The target is a protein from Rhodobacterales bacteria that contains a beta barrel domain of the kind found in the N- and C-lobes of transferrin-binding protein B. The sequence used here may be just one domain of it. The site lies mostly across neighbouring beta strands, with a few loop and helix residues at its margins.

Target sequence: MNFIKTLIAGTGLFAVAACGGSNSGSDEFVVSSGVLEEVELPSGDDYAELPSVLKGLVNEFKDLNELNVATVTVPSGSADYSGVLGFGVDDDAYLSGDLAMTANFDDLTFNGTYSNITGQSDEGEALTVIGSVPVATTIRNNGDKVTFDGAAVGDVTLAGAAYRFDANIDGAFGGTDGEVALAQVSGNIYDYAEQEYEEIDGLAMLEQD

The binder is an antibody Fv with a heavy chain (HC) and a light chain (LC), numbered sequentially along each chain.

Starting design: VH: EVQLQQSGAELVKPGASVKLSCTASGFKFKRLYLHWVKQRPEQGLEWIGRINLYNGNTKYDPKFQGKATITADTSSNSAYLQLSSLTSEDTAVYYCSRGLGNVGLDYWGQGTLVTVSA VL: DIQMTQSPSSLSASLGGKVTITCKASQDIYDQLAWYQHKPGKGPRLLIHYATLLQPGIPSRFSGSGSGRDYSFSISNLEPEDIATYYCLQSLLNWTFGGGTKLEIK

Predicted structure:
């Protein structure tokens, strides 16, 4: 099951169009707003099926999102951030790993590496992940938030097979001085052997070191 | 499987606005981006921006900020490109294109010619 | 913002020959690069993505290579149907097309 599978049916412009689908007002997701607006997070059965590490990520992301104000003034200088990126791969697997990123607010870049990636099948089996993935984003000021957007892309070995991460990162800084960074993760991972794209949905959260 | 049908050609006056449409069919309920691309006569391709059909998030090339507005209507699985304050520089063929992730299997619409003439 | 410098702007080659087109990015794009064929009156056609991955239904005489900032695209055994304009596209940060290469066959 996808980490944020029900997000597709219940976000912004699409919520009304899902009237013939599942009832999105159930305990399958909750809406969180703060640093990021209208983020749908898993709840109920979808949450209960997550690995413990991803349950932790969802809970802490929600807290950071709701308890921080969005950063409205681009800070100056540079700062290092540490955090976690976790996501689901269609109905097959869950992955999580460490983010180490550096914001250069003068150059408007927020770049780093996604590493120490671990995985788990939807049946609970550990999946070996080998490799790390560069992350490249651009910092923007959209008038009322300091945002960042970009990609996490690169090849890894997952359970002995070659895959390519091809993820979109869309996020914002929170706190008066950009003390936290939160993002939604979407996109795909490509299976070289099967020549198939597998959709991903996830979250990233980082705190300034 | 994925099909992108674009609206018909437009002949418009300088200073006016035009709204172009692109309707997707055959796609699944997954994250899907629709991109808009401009091609002036005898010129290369220029990316205008994109929209995520599921959450409405947009991004634009800075050159099109203020010129272009991309919207979507999930009940019809359609995206729209509105161009404002038209000038002769806006005379072009406009394509919509599907993206999955950052680069994926792309389908392109047939293109919509916009002609801006006094 | 990532800039893409595509060369050459035009090419003339013989049937059965081979041509090579290059794109250089202003920064590392980690193989987030695609190659497109565009003919007048039609939408562009995706040939290659992730720098080297040939799309289903595309003949093996098309190929891509490169990494980092420097990428190449080649067509061997040129056929009349290959007359087109070819574009690279980076997709790491938004989309940026190269300037295009118009291929003529003499």
């Amino acid at each position: 099951m996808n980490f944020i599978k029900t997000l597709i049916a219940g976000t912004g412009l699409f919520a009304v169009a899902a009237c013939g689908g599942s009832n999105s007002g159930s305990d399958e997701f909750v809406v969180s707003s703060g640093v990021l607006e209208e983020v749908e997070l898993p709840s109920g059965d979808d949450y209960a099926e997550l690995p413990s590490v991803l349950k932790g990520l969802v809970n802490e992301f929600k807290d950071l999102n709701e308890l921080n104000v969005a950063t409205v003034t681009v800070p100056s200088g540079s700062a290092d951030y540490s955090g976690v990126l976790g996501f689901g791969v269609d109905d097959d697997a869950y992955l999580s790993g460490d983010l180490a990123m550096t914001a250069n607010f003068d150059d408007l870049t927020f770049n780093g590496t996604y590493s120490n990636i671990t995985g788990q099948s939807d049946e609970g089996e550990a999946l070996t992940v080998i490799g790390s993935v560069p992350v490249a984003t651009t910092i923007r000021n959209n008038g009322d938030k300091v945002t960042f957007d970009g990609a996490a892309v690169g090849d890894v070995t997952l359970a002995g097979a070659a895959y390519r991460f091809d993820a979109n990162i869309d996020g914002a800084f929170g706190g008066t001085d950009g003390e936290v960074a939160l993002a939604q993760v979407s996109g795909n991972i490509y299976d070289y052997a099967e020549q198939e794209y597998e959709e991903i949905d996830g979250l990233a959260m980082l705190e300034q070191d | 499987e994925v099909q992108l049908q674009q609206s018909g050609a437009e002949l418009v006056k300088p200073g006016a606005s035009v709204k172009l449409s692109c309707t997707a069919s055959g796609f699944k309920f997954k994250r899907l981006y629709l991109h808009w691309v401009k091609q002036r006569p005898e010129q290369g391709l220029e990316w205008i921006g994109r929209i995520n059909l599921y959450n409405g998030n947009t991004k634009y090339d800075p050159k099109f900020q203020g010129k272009a507005t991309i919207t979507a209507d999930t009940s019809s699985n359609s995206a729209y490109l509105q161009l404002s304050s038209l000038t002769s520089e806006d005379t072009a063929v406009y394509y919509c294109s599907r993206g999955l992730g950052n680069v994926g299997l792309d389908y392109w619409g047939q293109g919509t010619l916009v002609t801006v003439s006094a | 913002d990532i800039q893409m410098t595509q060369s050459p702007s035009s090419l003339s080659a013989s049937l059965g020959g081979k041509v090579t087109i290059t794109c250089k990015a202003s920064q590392d794009i980690y193989d987030q690069l695609a190659w497109y064929q565009h003919k007048p009156g039609k939408g562009p056609r995706l040939l290659i993505h992730y720098a080297t991955l040939l799309q289903p239904g595309i003949p093996s005489r098309f190929s891509g290579s490169g990494s980092g900032r420097d990428y190449s695209f080649s067509i061997s055994n040129l056929e009349p149907e290959d007359i087109a304009t070819y574009y690279c596209l980076q997709s790491l940060l938004n989309w940026t097309f190269g300037g295009g290469t118009k291929l003529e066959i003499k």

Residues labelled HC or LC belong to the binder, and all other numbered residues belong to the target. Every structure and binding outcome here is a computational prediction, not a measurement. Each round mutates the best design so far, called the reference, and is compared with it.

What happens in round 1, when HC G104A adds a methyl group in CDR-H3? The design ranks far worse. Neither residue has a steady contact with the target, but the pose shifts: LC H49 stops packing on Y197, and HC R50 gains a hydrogen bond to N168. Glycine may allow a loop shape that alanine cannot easily adopt. The starting design remains the reference.

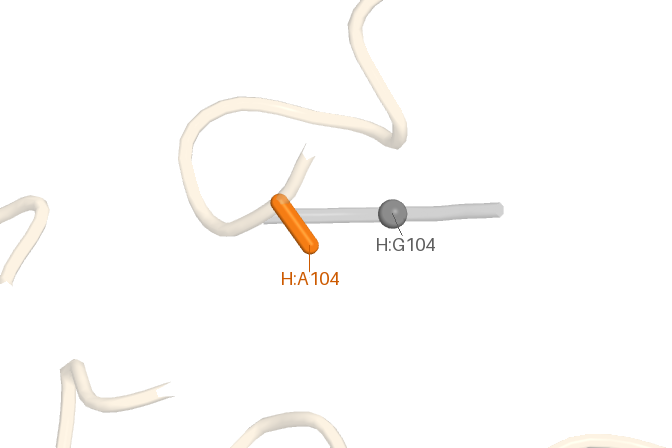
HC G104A, with the old binder laid onto the new pose and no target residue near enough to draw; close-ups show old side chains in gray, new ones in orange and target residues in blue. Only one of the repeated predictions is pictured each time, with dashes for its possible hydrogen bonds; the text follows the consensus of the predictions, so the two can differ.

How does LC Y50E, in CDR-L2, fare in round 2? It ranks worse and is dropped. The tyrosine packs against R164, D166, Y190 and Y197 and forms hydrogen bonds to D166 and N188. In a shifted pose, glutamate packs only on R164, forming a salt bridge with it while bringing negative charge close to D166. The new ion pair apparently cannot make up for that repulsion and the lost ring contacts.

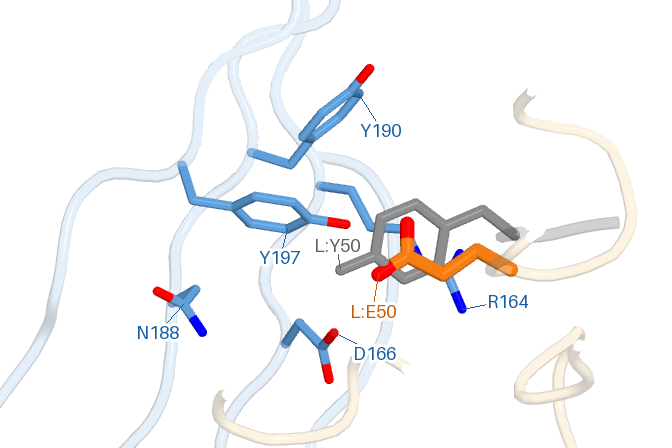
LC Y50E with target residues R164, D166, N188, Y190 and Y197.

Round 3 exchanges one positive residue for another in CDR-H1, so what does HC R31K do? This mutation ranks better and enters the reference. Arginine packs on S186, forms a salt bridge with D201 and hydrogen-bonds to E199 through its backbone. Lysine merely grazes E199, and the pose moves. The charge is preserved beside an acidic patch, but these thinner contacts do not explain the gain.

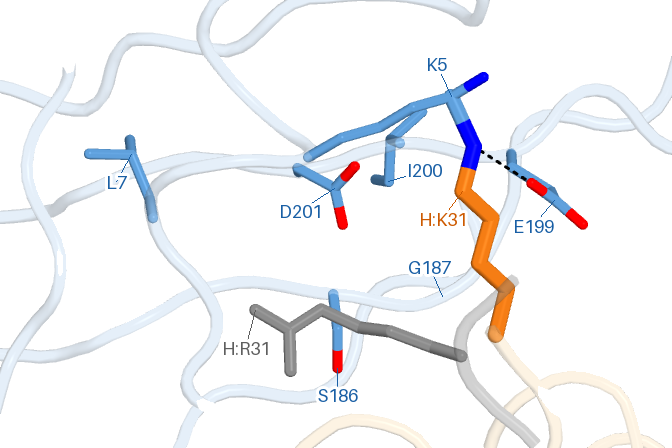
HC R31K with target residues including S186, E199 and D201.

What follows from LC L92T, in CDR-L3, in round 4? The variant ranks far worse and is discarded. Leucine packs on V153, a hydrophobic pairing, whereas the threonine design cannot be placed on the target with confidence. A shorter, more polar side chain plausibly covers this spot poorly, though there is no reliable structure to confirm it.

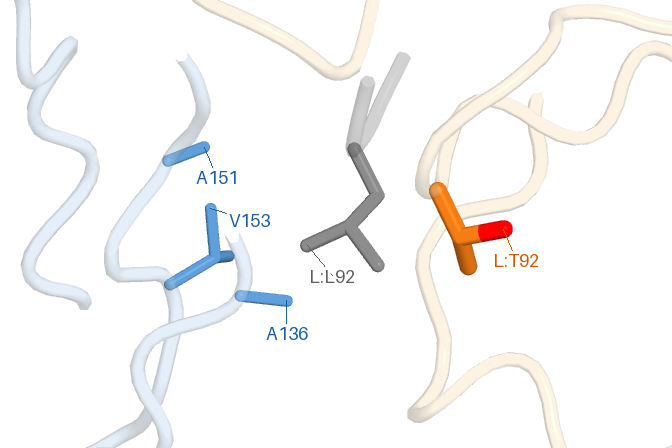
LC L92T with target residues A136, A151 and V153.

In round 5, what is the effect of HC G101R in CDR-H3? It ranks far worse, leaving the reference unchanged. The glycine lies in glancing contact with N168 and G187, and the arginine variant has no dependable pose. The loop probably runs too close to the strands here to fit a long side chain, or needs glycine's backbone freedom.

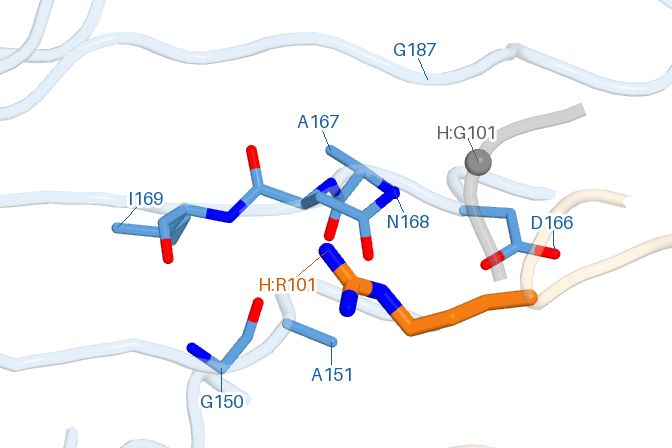
HC G101R laid onto the earlier design's pose, with target residues including D166, N168 and G187.

How do HC N102Y and HC V103K, neighbours in CDR-H3, fare together in round 6? The pair ranks far worse, and neither is kept. In the reference, HC N102 hydrogen-bonds to N168 and HC V103 packs on Y197. With both replaced, the binder's placement becomes uncertain. The added bulk may crowd the loop, but the blame cannot be assigned to either mutation alone.

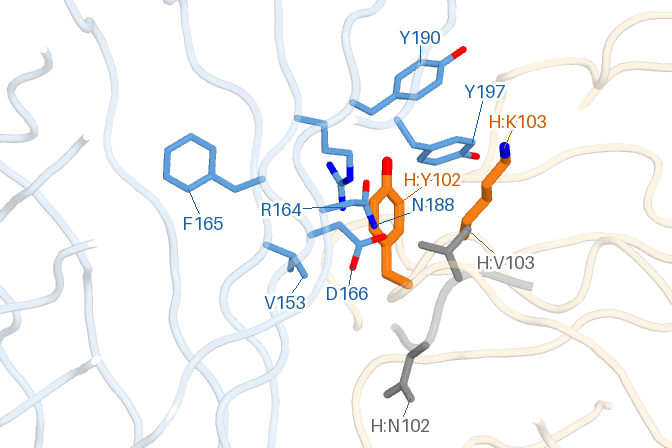
HC N102Y and HC V103K laid onto the earlier design's pose, with target residues including R164, D166, N188 and Y197.

What does round 7 yield with the single CDR-H3 mutation HC N102R? The design ranks about the same, so the reference stands. Arginine retains asparagine's hydrogen bond to N168 and, in an altered pose, packs along D166, A167 and N168. It also forms a salt bridge with D166 and a backbone hydrogen bond to N188. The chemistry looks well matched, yet the added contacts bring no net predicted benefit.

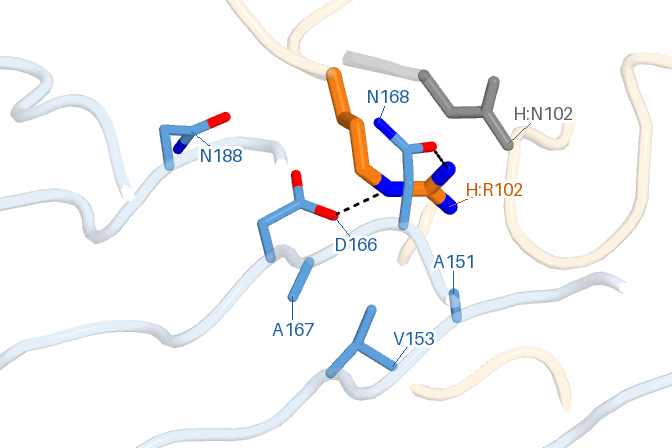
HC N102R with target residues including D166, A167, N168 and N188.

Where does HC Y33I, in CDR-H1, leave the design in round 8? It ranks worse, and the tyrosine stays. That ring packs on N168, while isoleucine only brushes N168 and S186. The pose changes and LC H49 picks up packing on Y190. A flat ring tipped with a hydroxyl seems to suit this polar surface better than a shorter, branched hydrocarbon.

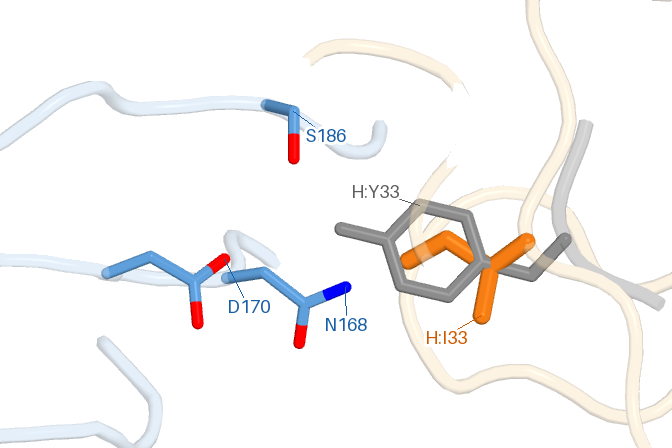
HC Y33I with target residues N168, D170 and S186.

What comes of HC R50F, in CDR-H2, in round 9? This one ranks worse and is set aside. Arginine forms a salt bridge with D170, whereas phenylalanine finds no steady partner. As the binder shifts, HC N102 gains packing and a hydrogen bond with D166, but LC H49 loses its packing on Y197. A nonpolar ring is probably a poor match for this acidic part of the site.

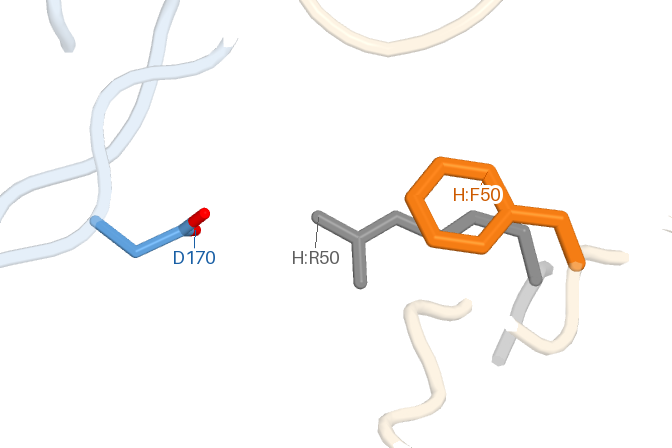
HC R50F with target residue D170.

Round 10 adds a hydroxyl group in CDR-H1, so how does HC F29Y compare? It ranks better and becomes part of the reference. Neither ring makes steady contact with the target. The pose shifts, and HC R50 even loses its salt bridge with D170, so the contacts do not account for the improvement. An indirect effect on the shape of the loop is one possibility.

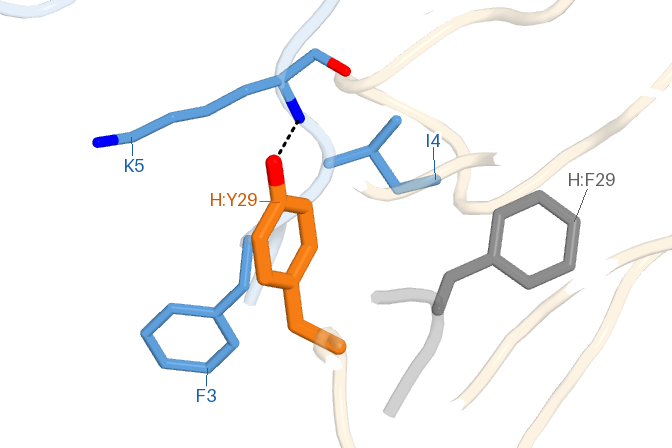
HC F29Y, with the old binder laid onto the new pose, near target residues F3, I4 and K5.

What happens with LC Y30R, in CDR-L1, in round 11? The design ranks far worse and is abandoned. Tyrosine packs on P134 and V153, and its backbone hydrogen-bonds to R164. Arginine keeps no steady contact. In the shifted pose, LC Q32 loses its hydrogen bonds to R164 and D166, and LC Y50 trades packing on Y190 for V153. HC N102 gains a backbone hydrogen bond to D166. The ring on its hydrophobic patch appears to hold the neighbouring light-chain contacts in place.

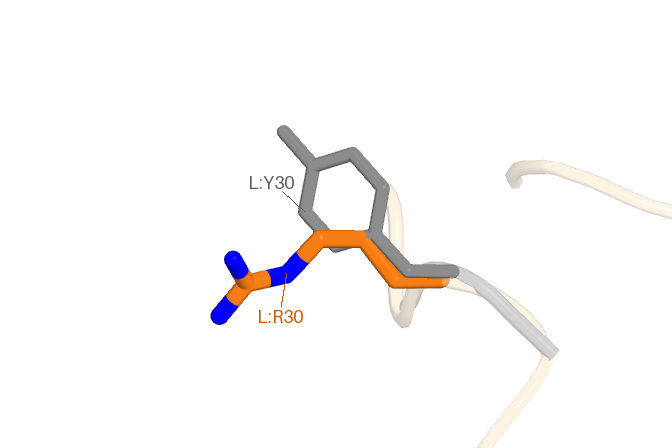
LC Y30R, with the old binder laid onto the new pose and no target residue near enough to draw.

How does round 12 turn out, combining HC L53Y in CDR-H2 with LC Y50L in CDR-L2? The combination ranks worse, and both mutations are dropped. HC position 53 is marginal either way, grazing I4 before and C19 after. At LC position 50, leucine retains packing on R164 but gives up D166, Y190 and Y197. The pose moves and LC H49 loses its hydrogen bond to Y197, although HC R50 gains one to N168 and HC N102 engages D166. Losing the light-chain tyrosine is the likelier cause, as in round 2, but this pair does not isolate it.

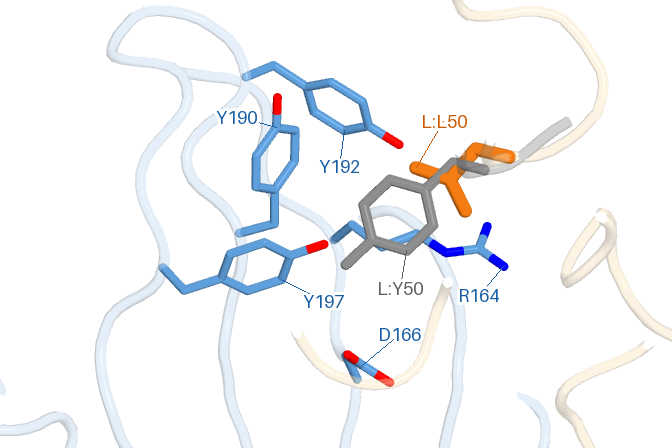
LC Y50L with target residues R164, D166, Y190, Y192 and Y197.

What do HC Y29R in CDR-H1 and HC N55G in CDR-H2 produce in round 13? Together they rank far worse, so the reference holds. Unlike the tyrosine, the arginine reaches the target, forming salt bridges with D90 and E199 and a hydrogen bond to the backbone of Y197. Glycine loses asparagine's faint contact with K5. In the new pose, HC R50 pairs with D170 and HC N102 hydrogen-bonds to D166, but LC Y30 and LC L92 both come off V153. That lost hydrophobic packing may outweigh the polar gains, whichever mutation is responsible.

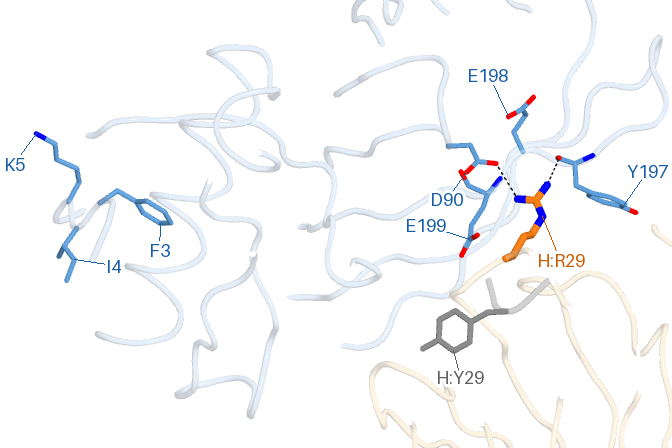
HC Y29R with target residues including D90, Y197 and E199.

How does HC N102R in CDR-H3 fare in round 14, now that the reference carries HC Y29? Here it ranks better and is carried forward. The pose shifts, and arginine again keeps the hydrogen bond to N168 while adding a salt bridge with D166 and a backbone hydrogen bond to N188. Its packing along D166, A167 and N168 now extends to A151. Since only HC F29Y separates this design from that of round 7, the arginine's value seems to depend on its background, perhaps through how the binder sits.

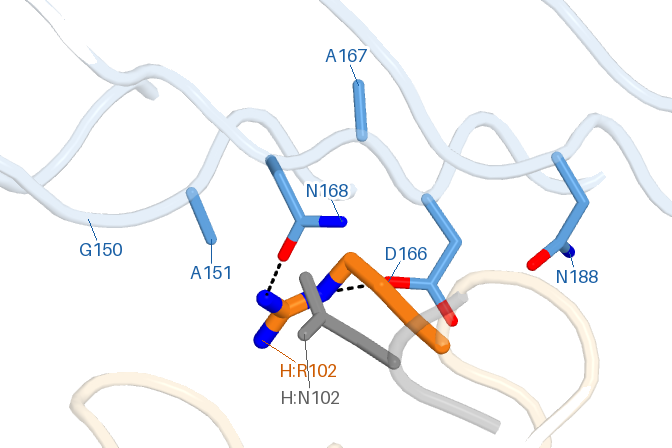
HC N102R with target residues including A151, D166, N168 and N188.

In round 15, what results from HC K30F in CDR-H1 together with LC H49A in the framework? The variant ranks far worse and is not retained. The lysine forms a salt bridge with D90 and a backbone hydrogen bond to E199, while the histidine packs on Y197 and hydrogen-bonds to it. No trustworthy pose emerges once both are replaced. Removing a charge from an acidic patch or a ring from an aromatic one could each be costly, and their shares cannot be separated.

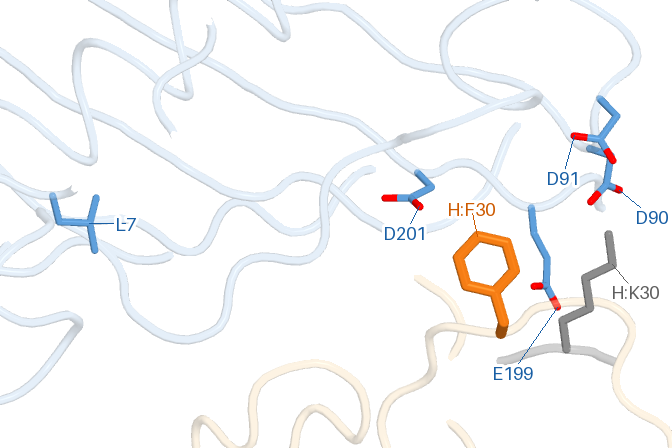
HC K30F with target residues including D90, D91, E199 and D201.

What does a larger ring do in round 16, with LC Y50W in CDR-L2? It ranks worse, so tyrosine remains. Tryptophan still packs on R164, Y190 and Y197 and also reaches Y192, but it loses the packing and hydrogen bond with D166. Elsewhere, LC Q32 loses its hydrogen bond to R164, LC L92 leaves A136 and HC R102 leaves A167, while HC K31 gains packing on E199. Glutamate, leucine and tryptophan all lack tyrosine's hydrogen bond to D166, suggesting that its hydroxyl matters along with its ring.

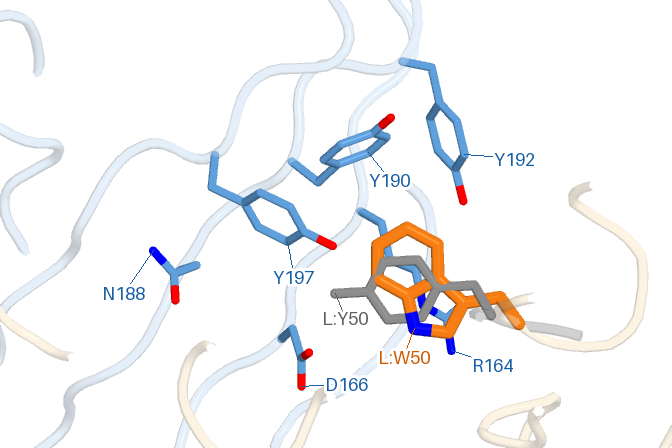
LC Y50W with target residues R164, D166, N188, Y190, Y192 and Y197.

How do HC K59H in CDR-H2 and HC V103D in CDR-H3 compare in round 17? The pair ranks better and gives a new reference. Histidine keeps lysine's packing on D149, but replaces its salt bridges to D149 and D170 with a hydrogen bond to D170. Aspartate gives up valine's packing on Y197 and hydrogen-bonds to D166 through its backbone, so its charge is not clearly the benefit. LC H49 gains packing on Y190 and LC L93 on A136, while LC Y50 loses Y197. The overall fit may improve, but neither mutation can be credited alone.

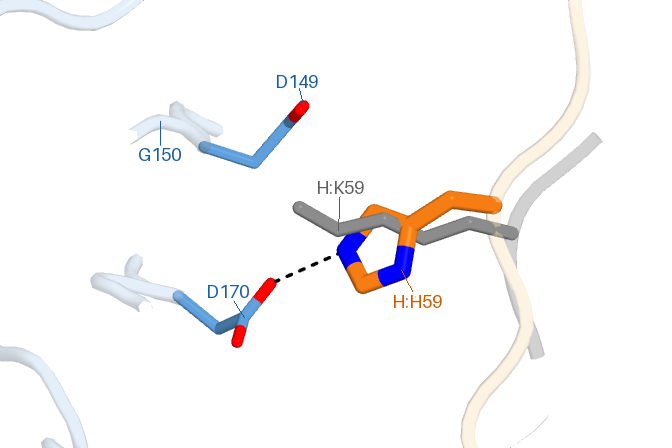
HC K59H with target residues D149, G150 and D170.

The round 17 design is the best overall. It carries HC F29Y, R31K, K59H, N102R and V103D with an unchanged light chain, ranks far better than the start, and has a confidently predicted interface.

Final design: VH: EVQLQQSGAELVKPGASVKLSCTASGFKYKKLYLHWVKQRPEQGLEWIGRINLYNGNTHYDPKFQGKATITADTSSNSAYLQLSSLTSEDTAVYYCSRGLGRDGLDYWGQGTLVTVSA VL: DIQMTQSPSSLSASLGGKVTITCKASQDIYDQLAWYQHKPGKGPRLLIHYATLLQPGIPSRFSGSGSGRDYSFSISNLEPEDIATYYCLQSLLNWTFGGGTKLEIK

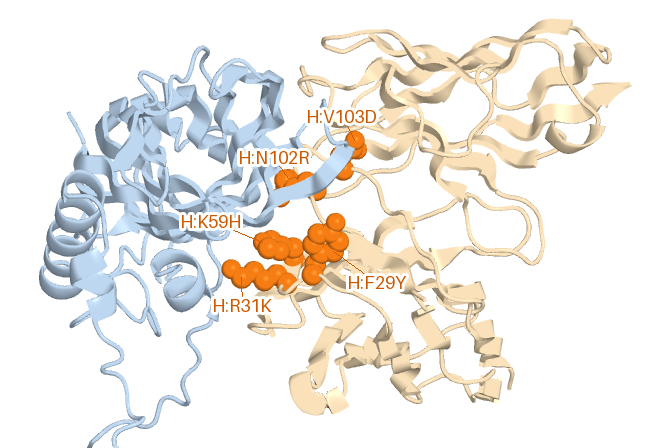
The whole final complex, with the target in pale blue, the binder in pale orange and side chains that differ from the start as orange spheres.

For the light chain, the predictions favor aromatic and hydrophobic side chains: LC Y30 on P134 and V153, LC L92 and LC L93 near A136, and LC H49 and LC L53 on Y190. LC Y50 supplies both a ring against R164 and Y190 and a hydrogen bond to D166, with LC Q32 also bonding to R164 and D166.

For the heavy chain, they favor mostly polar partners. HC R102 lies along A151, D166 and N168, while HC Y33 and HC R50 hydrogen-bond to N168. HC H59 meets D149 and D170, and HC K31 forms a salt bridge with D201 in the final model. The backbones of HC G101 and HC D103 bond to N188 and D166, and HC L100 covers Y197. Tyrosine is preferred at HC position 29 despite making no steady contact.

The predictions argue against adding side chains at HC G101 or HC G104, replacing the tyrosines at LC 30, LC 50 and HC 33, shortening LC L92, or putting a nonpolar ring in place of HC R50. New salt bridges alone are no assurance of better predicted binding, particularly when they come at the expense of packing on V153 or the hydrogen bond from LC Y50 to D166.